The target was a bacterial thioredoxin domain-containing protein.

Target sequence: MSTLRPGSALPVGGAFDLVDHDGRPVTHETFRGAYALVFFGFTHCRVVCPRALGRLSTVLGLLGPDAARMQPLYITVDPERDHPSVMKAFLARWPGFLGLTGSREQIEAAKAAFHVFARRRDDPEDPNGYAVPHTAITYVIDPEGVCVDHFTDALSADEVAERLRTLIARNHRLNASEAGE

Starting minibinder sequence: GLTMQDVYDELMRLMKEFSDAVASQYNPYPDVHVEVDYSLDDDLNFELEINVDFAPDIDPKEAERILSQLQLYLNTFSRDLGTVKERLIREANQ

Backbone model:
Amino acid sequence: MSTLRPGSALPVGGAFDLVDHDGRPVTHETFRGAYALVFFGFTHCRVVCPRALGRLSTVLGLLGPDAARMQPLYITVDPERDHPSVMKAFLARWPGFLGLTGSREQIEAAKAAFHVFARRRDDPEDPNGYAVPHTAITYVIDPEGVCVDHFTDALSADEVAERLRTLIARNHRLNASEAGE
Amino acid sequence: GLTMQDVYDELMRLMKEFSDAVASQYNPYPDVHVEVDYSLDDDLNFELEINVDFAPDIDPKEAERILSQLQLYLNTFSRDLGTVKERLIREANQ
Repeated sequence: MSTLRPGSALPVGGAFDLVDHDGRPVTHETFRGAYALVFFGFTHCRVVCPRALGRLSTVLGLLGPDAARMQPLYITVDPERDHPSVMKAFLARWPGFLGLTGSREQIEAAKAAFHVFARRRDDPEDPNGYAVPHTAITYVIDPEGVCVDHFTDALSADEVAERLRTLIARNHRLNASEAGE
Repeated sequence: GLTMQDVYDELMRLMKEFSDAVASQYNPYPDVHVEVDYSLDDDLNFELEINVDFAPDIDPKEAERILSQLQLYLNTFSRDLGTVKERLIREANQ
């Protein structure tokens, strides 16, 4: 018996009802058929979010053609400042990322579904603003809408790419077996 | 191949990243304190201890969210540690 005993796995991921950075309503069902890579952040995050987005972009590059199976989602924890057009401008540096925002109530429901702790605090480098420290976890939602993995910044881009390849290969093998009767 | 130093460095990285992520997330706030103590020796014996202290007036919903998020960090650490274990098993079988 190990000295670290994981408790019962709590369900993570689930229903959300948000607005994308083009103003379109989206839900968790919008992304069925692809792997959703979900990361919570905010556009005033100067270091952690750009670093995480850069790492995920590197991962997508490592996947080559399989990157087409992925939909990276950047969900704000700061909906008061992060309106759709603000999200779109912020994400222009990372092509392929879709920004998601919404009402305060919609964002709180999404945070609850993914077990996100995010609380406003004063920004020591911006006396006229604030920061929202948040979970540095990326969630992997499979094409059927099930959260099948999650990871932190502890993994390198190569390690993340390898995990994603394994998930894709497992699914491809199952689909080929069913189709090739 | 994989050396004992490589395994040491990887374990140290995992424990440090876990400790830093948890402490930086929670310790700016006065109503929660999280302390992570860890050690690793040259024989790869390690300890990881997590202490969580909530102020008596913390909102129970916030405390629940903090514990749920910490559980996710622990699950991630456990999976990453499994990766190191699998590499050691493969090296031992060669």

All structures and effects on binding below were computed predictions, not measurements.

The first variant combined two edits in the binder's second helix, Ser68 to Asn and Asp80 to Ile, and was predicted to bind worse than the starting design. Ser68 had only grazed the target's His115, while Asp80 had rested against the target's Leu155 and formed a salt bridge with its Arg163. The variant could not be placed reliably on the target, so its new contacts were unknown, and the loss could not be assigned to either edit. The starting design remained the running best.

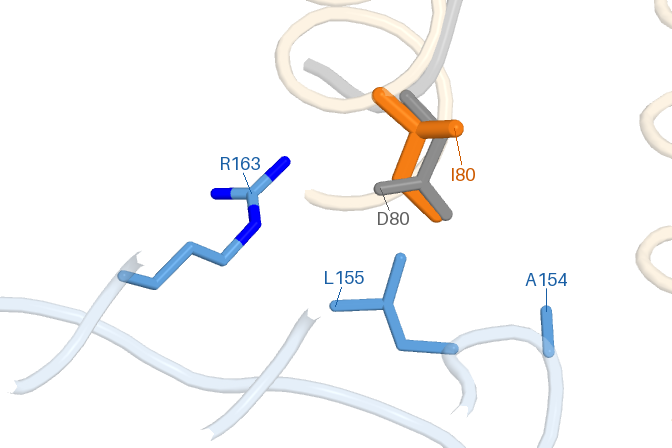
The Asp80 to Ile edit, with the old side chain in gray, the new one in orange, and the target's Ala154, Leu155 and Arg163 in blue. Only one of the repeated predictions is pictured each time, with dashes for its possible hydrogen bonds; the description keeps to bonds found in a majority of the models.

Asp80 to Val, made alone, left predicted binding about the same. The small, nonpolar valine gave up the salt bridge and the contact with the target's Leu155, and only brushed its Arg163. Elsewhere, gains such as a hydrogen bond from binder Ser68 to target His115 came with some lost packing at binder Leu72 and Thr76. The salt bridge thus appeared dispensable, perhaps because other contacts compensated. The edit was not kept.

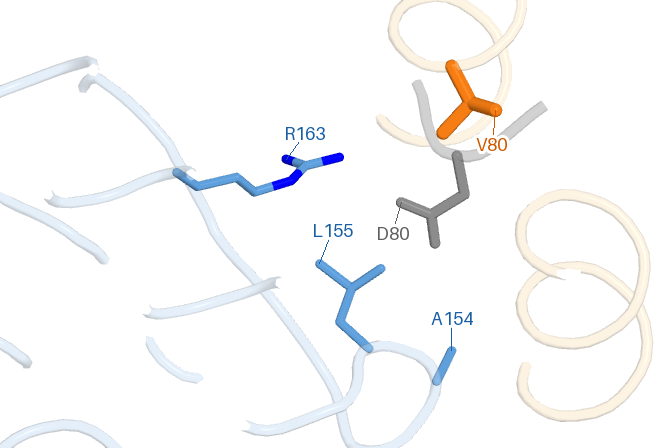
Asp80 to Val, shown with the target's Ala154, Leu155 and Arg163.

With Glu17 to Gln, in the first helix, the binder was expected to be about as strong as the running best. Glutamate had lain against the target's Ala154, and glutamine, which has nearly the same shape but no charge, did likewise. The charge seemed to matter little beside this small nonpolar residue, and Glu17 stayed.

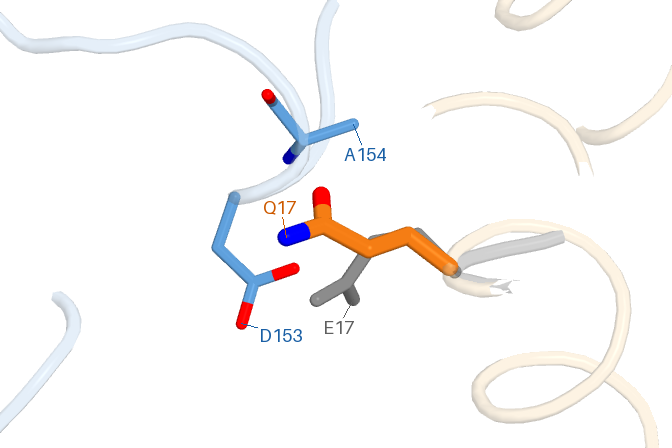
Glu17 to Gln, beside the target's Asp153 and Ala154.

Gln25 to Asp, farther along the first helix, was predicted to impair binding. Gln25 had hydrogen-bonded to the backbone of the target's Phe117 and fitted against both that residue and the target's His134. No dependable pose emerged for the variant. Aspartate is shorter than glutamine and has no amide to donate a hydrogen bond, so it plausibly could not keep the link to the target's backbone. The edit was dropped.

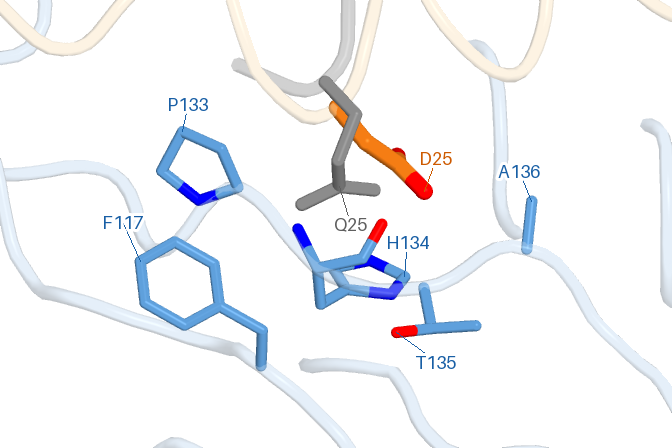
Gln25 to Asp, among the target's Phe117, Pro133, His134, Thr135 and Ala136.

Leu72 to Arg, in the second helix, made the design far less likely to bind, by the model. Leu72 had nestled against the target's Val12, His115 and Tyr139, a patch of aliphatic and ring side chains well suited to leucine. The variant's placement was too uncertain to yield contacts. A likely explanation was that the long, charged arginine had to shed water and find room in a largely nonpolar site. The running best kept its leucine.

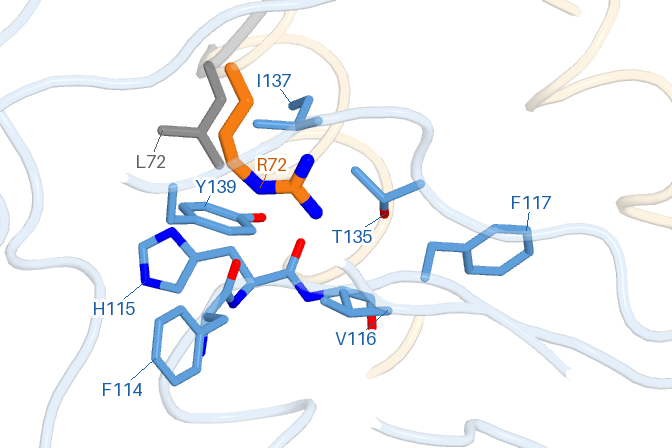
Leu72 to Arg, with the variant laid onto the earlier design's pose near target residues including His115, Phe117, Ile137 and Tyr139.

The variant carrying Asp80 to Trp was expected to be a weaker binder. The model did not settle on a pose, so nothing showed what replaced the aspartate's contacts with the target's Leu155 and Arg163. Since valine had removed the same charge at no evident cost, the bulk of tryptophan was a more plausible cause than the missing salt bridge. This edit was set aside.

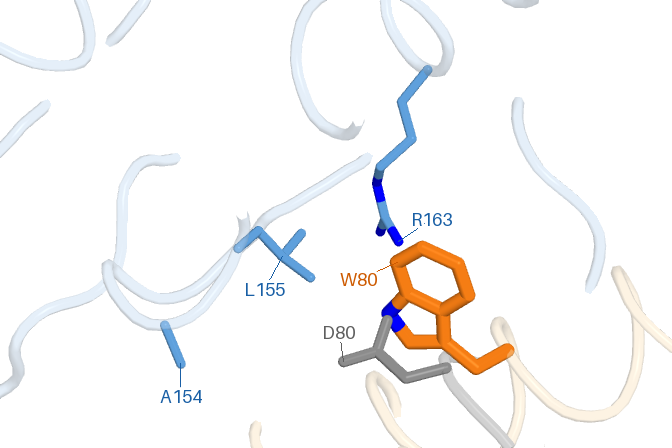
Asp80 to Trp, next to the target's Ala154, Leu155 and Arg163.

Changing Thr76 to Leu, one helical turn from binder Leu72, was predicted to destabilize the complex. Thr76 had hydrogen-bonded to the target's His150 and sat closely against the stretch from His150 through Phe151 to Thr152. The variant gave no trustworthy pose. Leucine is larger and lacks a hydroxyl, so crowding, loss of the hydrogen bond, or both could have been responsible. The starting design was still the running best.

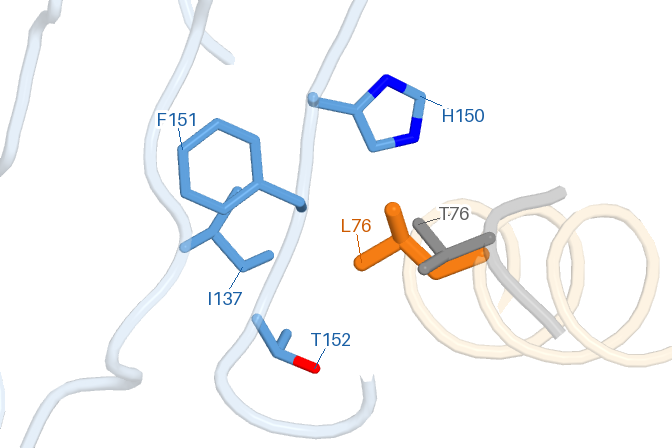
Thr76 to Leu, with the target's Ile137, His150, Phe151 and Thr152.

Asn75 to Asp, at the neighbouring position in the second helix, was predicted to improve binding. Asparagine had made only glancing contact with the target's His150, whereas aspartate lay against it and formed a hydrogen bond. The two side chains are almost the same size, but a carboxylate is the stronger hydrogen-bond acceptor, which may have suited the histidine. Binder Arg65 also ceased to sit near the like-charged Lys111 of the target, although binder Thr76 lost its packing against target Thr152. This variant became the running best, and Asp75 was carried forward.

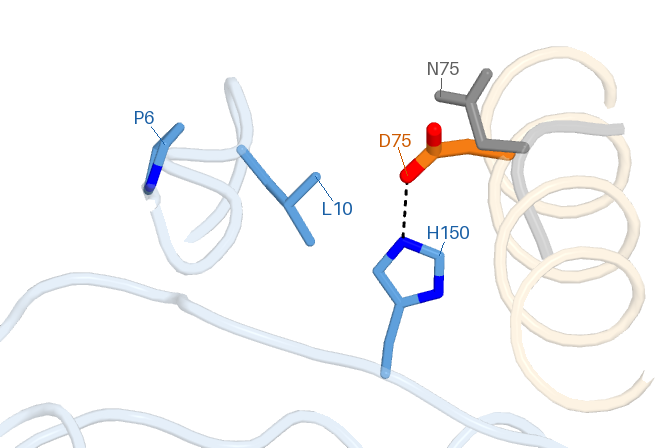
Asn75 to Asp, shown with the target's Pro6, Leu10 and His150.

On that background, Pro28 to Ala, in the loop after the binder's first helix, made no appreciable difference to predicted binding. Proline had leaned on the target's Arg121, and alanine kept that contact. Neither the proline ring nor the stiffness it gives a loop seemed necessary here. The edit was not adopted.

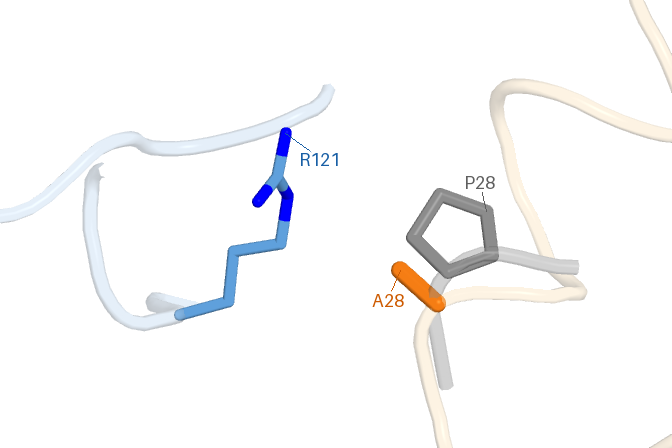
Pro28 to Ala, beside the target's Arg121.

Tyr26 to Val and Asp31 to Gln, made together, gave a variant predicted to bind far worse than the running best. Tyr26, in the first helix, had rested on the target's Phe117, and Asp31, in the following loop, had formed a salt bridge with the target's Arg119. Valine lacks the reach and flat face of an aromatic ring, and glutamine has no charge to pair with arginine. Either loss could have mattered, but the edits were not tested separately and the variant had no reliable pose. Both were discarded.

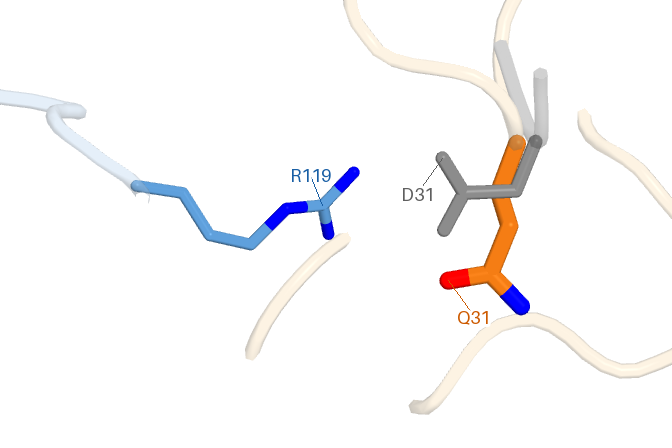
Asp31 to Gln near the target's Arg119, with the variant laid onto the earlier design's pose.

Ser24 to Ala in the first helix and Gln69 to Ser in the second, also made together, were expected to give a stronger binder. Ser24 had made no consistent contact, and alanine just reached the target's Pro133. Gln69 had packed against the target's Phe117 and Thr135 and hydrogen-bonded to the latter, while serine only skimmed those residues and the target's His115. Meanwhile, binder Gln25 gained packing and a hydrogen bond with target Thr135, and binder Arg65 settled against target Phe117. The shorter side chain at position 69 may have made room for these residues, although neither edit could be credited alone. Both joined Asp75 in the new running best.

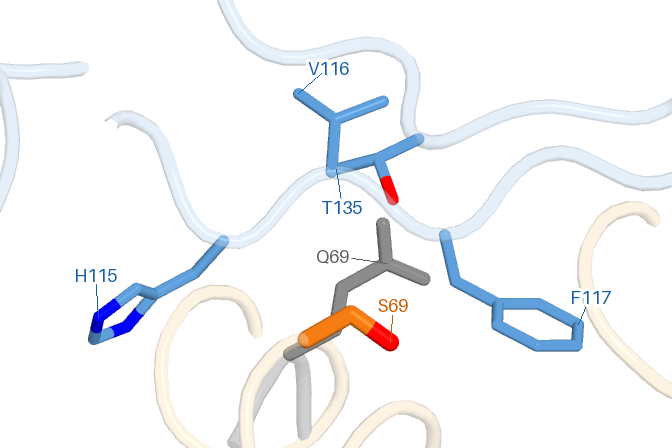
Gln69 to Ser, among the target's His115, Val116, Phe117 and Thr135.

Gln25 to Glu left the binder less likely to bind, by the model. Glutamate kept the packing against the target's His134 and Thr135 and the hydrogen bond to that threonine's side chain. It lost the glutamine's hydrogen bonds to the target's backbone at Phe117 and Thr135, and binder Arg65 came away from target Phe117. Because glutamate matches glutamine in length, short reach could not be the common problem with the acids tried here. Both results pointed instead to a need for the amide donor, or to a cost of negative charge. Gln25 was retained.

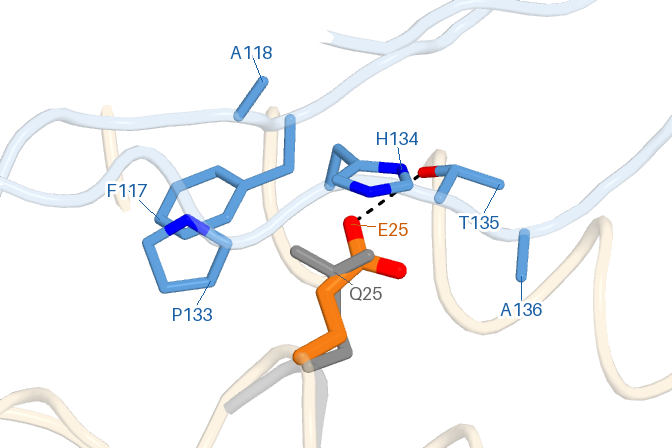
Gln25 to Glu, with target residues including Phe117, Pro133, His134 and Thr135.

The Thr76 to Met variant was predicted to bind worse. Methionine touched the target's Ile137 and His150, but lacked the threonine's hydrogen bond to that histidine and its packing against target Phe151 and Thr152. Nearby, binder Tyr73 lost a hydrogen bond to the backbone of target Ala136, along with its contact with target Thr152. As with leucine, a larger nonpolar side chain seemed a poor substitute for a small hydroxyl-bearing one, and the running best stood.

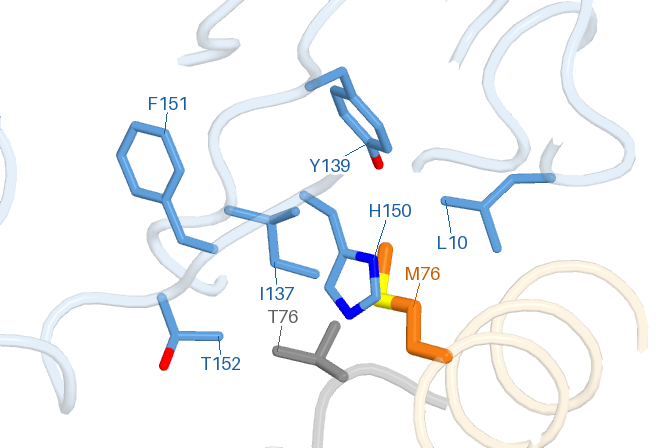
Thr76 to Met, surrounded by the target's Leu10, Ile137, Tyr139, His150, Phe151 and Thr152.

Glu10 to His, in the first helix, was predicted neither to improve nor to impair binding appreciably. Glu10 had sat close to the target's Glu159, a pairing of like charges, and histidine made only faint contact with that residue. Removing the apparent repulsion brought no clear benefit, possibly because water already screened it. The edit was not carried forward.

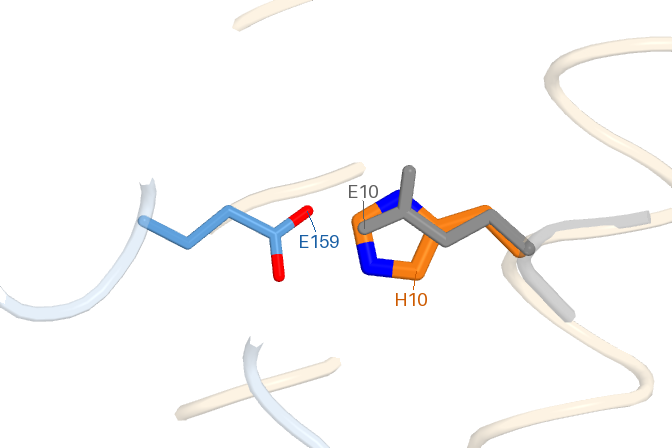
Glu10 to His, opposite the target's Glu159.

Pairing Asp31 to His in the loop with Glu62 to Tyr in the second helix was predicted to destabilize the complex. Each acid had formed a salt bridge with the target's Arg119. In the variant, His31 made no lasting contact and Tyr62 merely lay against the arginine, while binder Thr76 also lost its packing against target His150. Depriving the arginine of its acidic partners was the likeliest cause, though the share of each edit was unknown. Neither was kept.

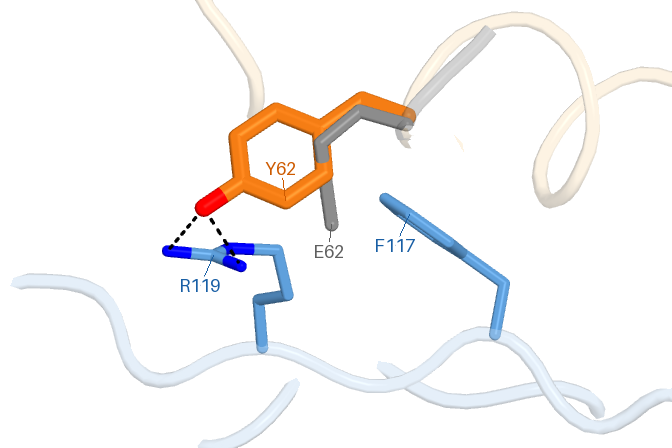
Glu62 to Tyr, shown with the target's Phe117 and Arg119.

With Thr76 to His, the design was expected to be a much weaker binder. Histidine still lay along the target's His150, Phe151 and Thr152, but its hydrogen bond went to Thr152 in place of His150. Farther off, binder Arg65 lost contact with target Phe117, and binder Thr83 lost a hydrogen bond to target Arg163. Losses on both sides of the edit suggested that the ring disturbed the seating of the helix, though the contacts did not fully explain so large a drop. Polarity alone evidently could not stand in for threonine, which stayed.

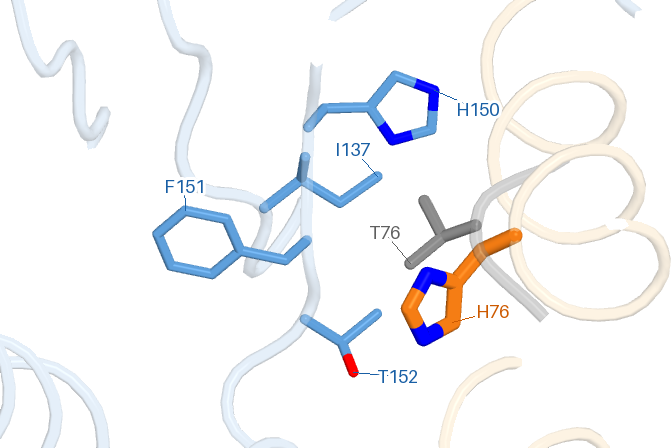
Thr76 to His, beside the target's Ile137, His150, Phe151 and Thr152.

Arg65 to His, in the second helix, was about as likely to bind as the running best, by the model. Both side chains rested on the target's Phe117. Each has a flat group that can lie against an aromatic ring, which may have made them interchangeable here. The running best was unchanged.

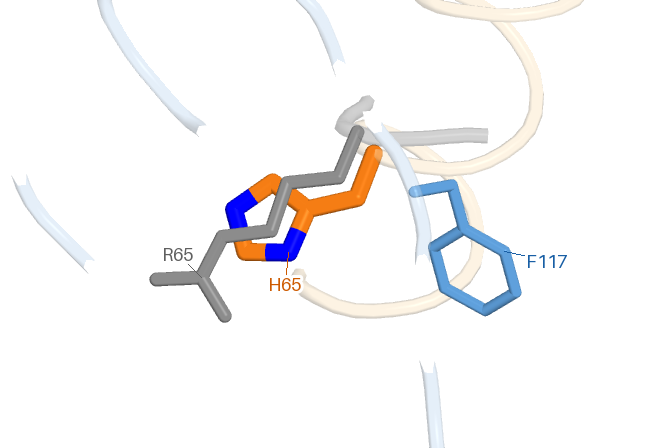
Arg65 to His, next to the target's Phe117.

Arg13 to Lys, in the first helix, was predicted to improve binding greatly. Arg13 had hydrogen-bonded to the backbone of the target's Ala154 and formed a salt bridge with its Glu159. Lysine kept the positive charge but had no steady partner on the target, and the binder shifted its pose. Glu49, in the binder's second strand, gained contact with target Thr3 and a salt bridge with target Arg5. Binder Glu17 left target Ala154, while binder Gln25 picked up target Pro133 and gave up its packing and backbone hydrogen bond at target Thr135. The lysine's own contacts could not explain the gain. One reading was that arginine had held the binder in a less favorable orientation. This variant became the running best.

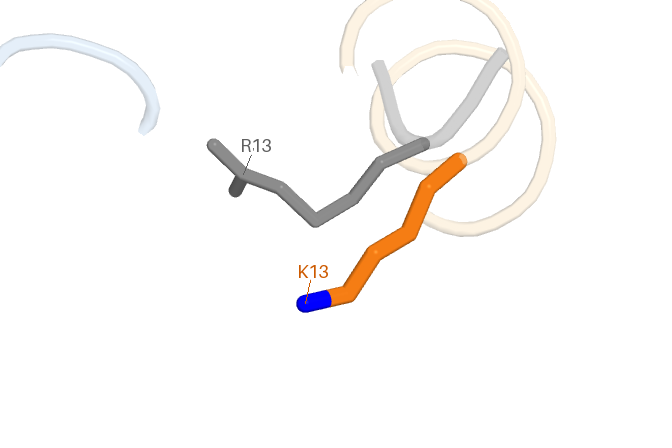
Arg13 to Lys, with the earlier binder laid onto the variant's pose and no target residue near enough to be drawn.

The best design overall carried Arg13 to Lys, Ser24 to Ala, Gln69 to Ser and Asn75 to Asp. It was predicted to bind far better than the starting design, and its interface was modelled with confidence.

Final sequence: GLTMQDVYDELMKLMKEFSDAVAAQYNPYPDVHVEVDYSLDDDLNFELEINVDFAPDIDPKEAERILSSLQLYLDTFSRDLGTVKERLIREANQ

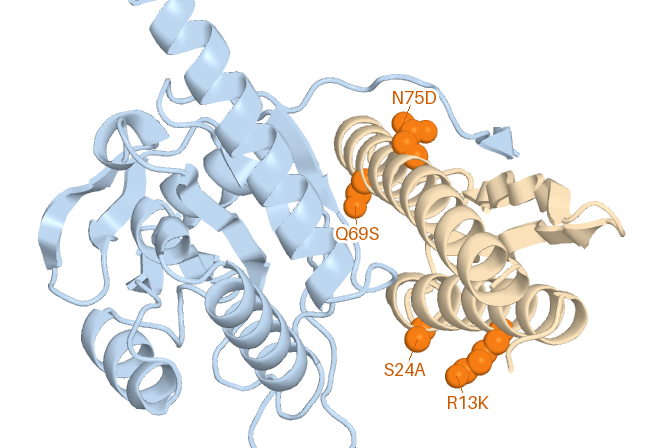
The whole final complex, with the target in pale blue, the binder in pale orange, and the side chains that differ from the start as orange spheres.

In the final model, the binder's second helix carried much of the interface. Leu72 lay against the target's Val12, His115, Ile137, Tyr139 and His150, while binder Tyr73 covered the target's Thr135, Ile137 and Thr152. Some retained edits had changed roles: binder Ser69 now hydrogen-bonded to the target's backbone at His115 and Phe117, and binder Asp75 to the target's Gly7 and Ser8 instead of its His150. The binder's second strand ran alongside the start of the target chain, with Ile50 and Val52 forming backbone hydrogen bonds to target Leu4 and Ser2, respectively. No edit tested that strand directly.

Taken together, the predictions favored a binder with a nonpolar leucine at position 72, a compact threonine at 76 to hydrogen-bond with the target's His150, and a neutral glutamine at 25 to reach the backbone of the target's Phe117. They also favored aspartate at 75, lysine over arginine at 13, and alanine at 24 together with serine at 69. On the weaker evidence of paired edits, they supported keeping an aromatic ring at 26 against the target's Phe117 and acids at 31 and 62 around its Arg119. Binder positions 10, 17, 28 and 65 tolerated the substitutions tried, and position 80 accepted aspartate or valine. The changes to avoid, by these predictions, were arginine at 72, an acid at 25, tryptophan at 80, and a larger side chain at 76, whether polar or not.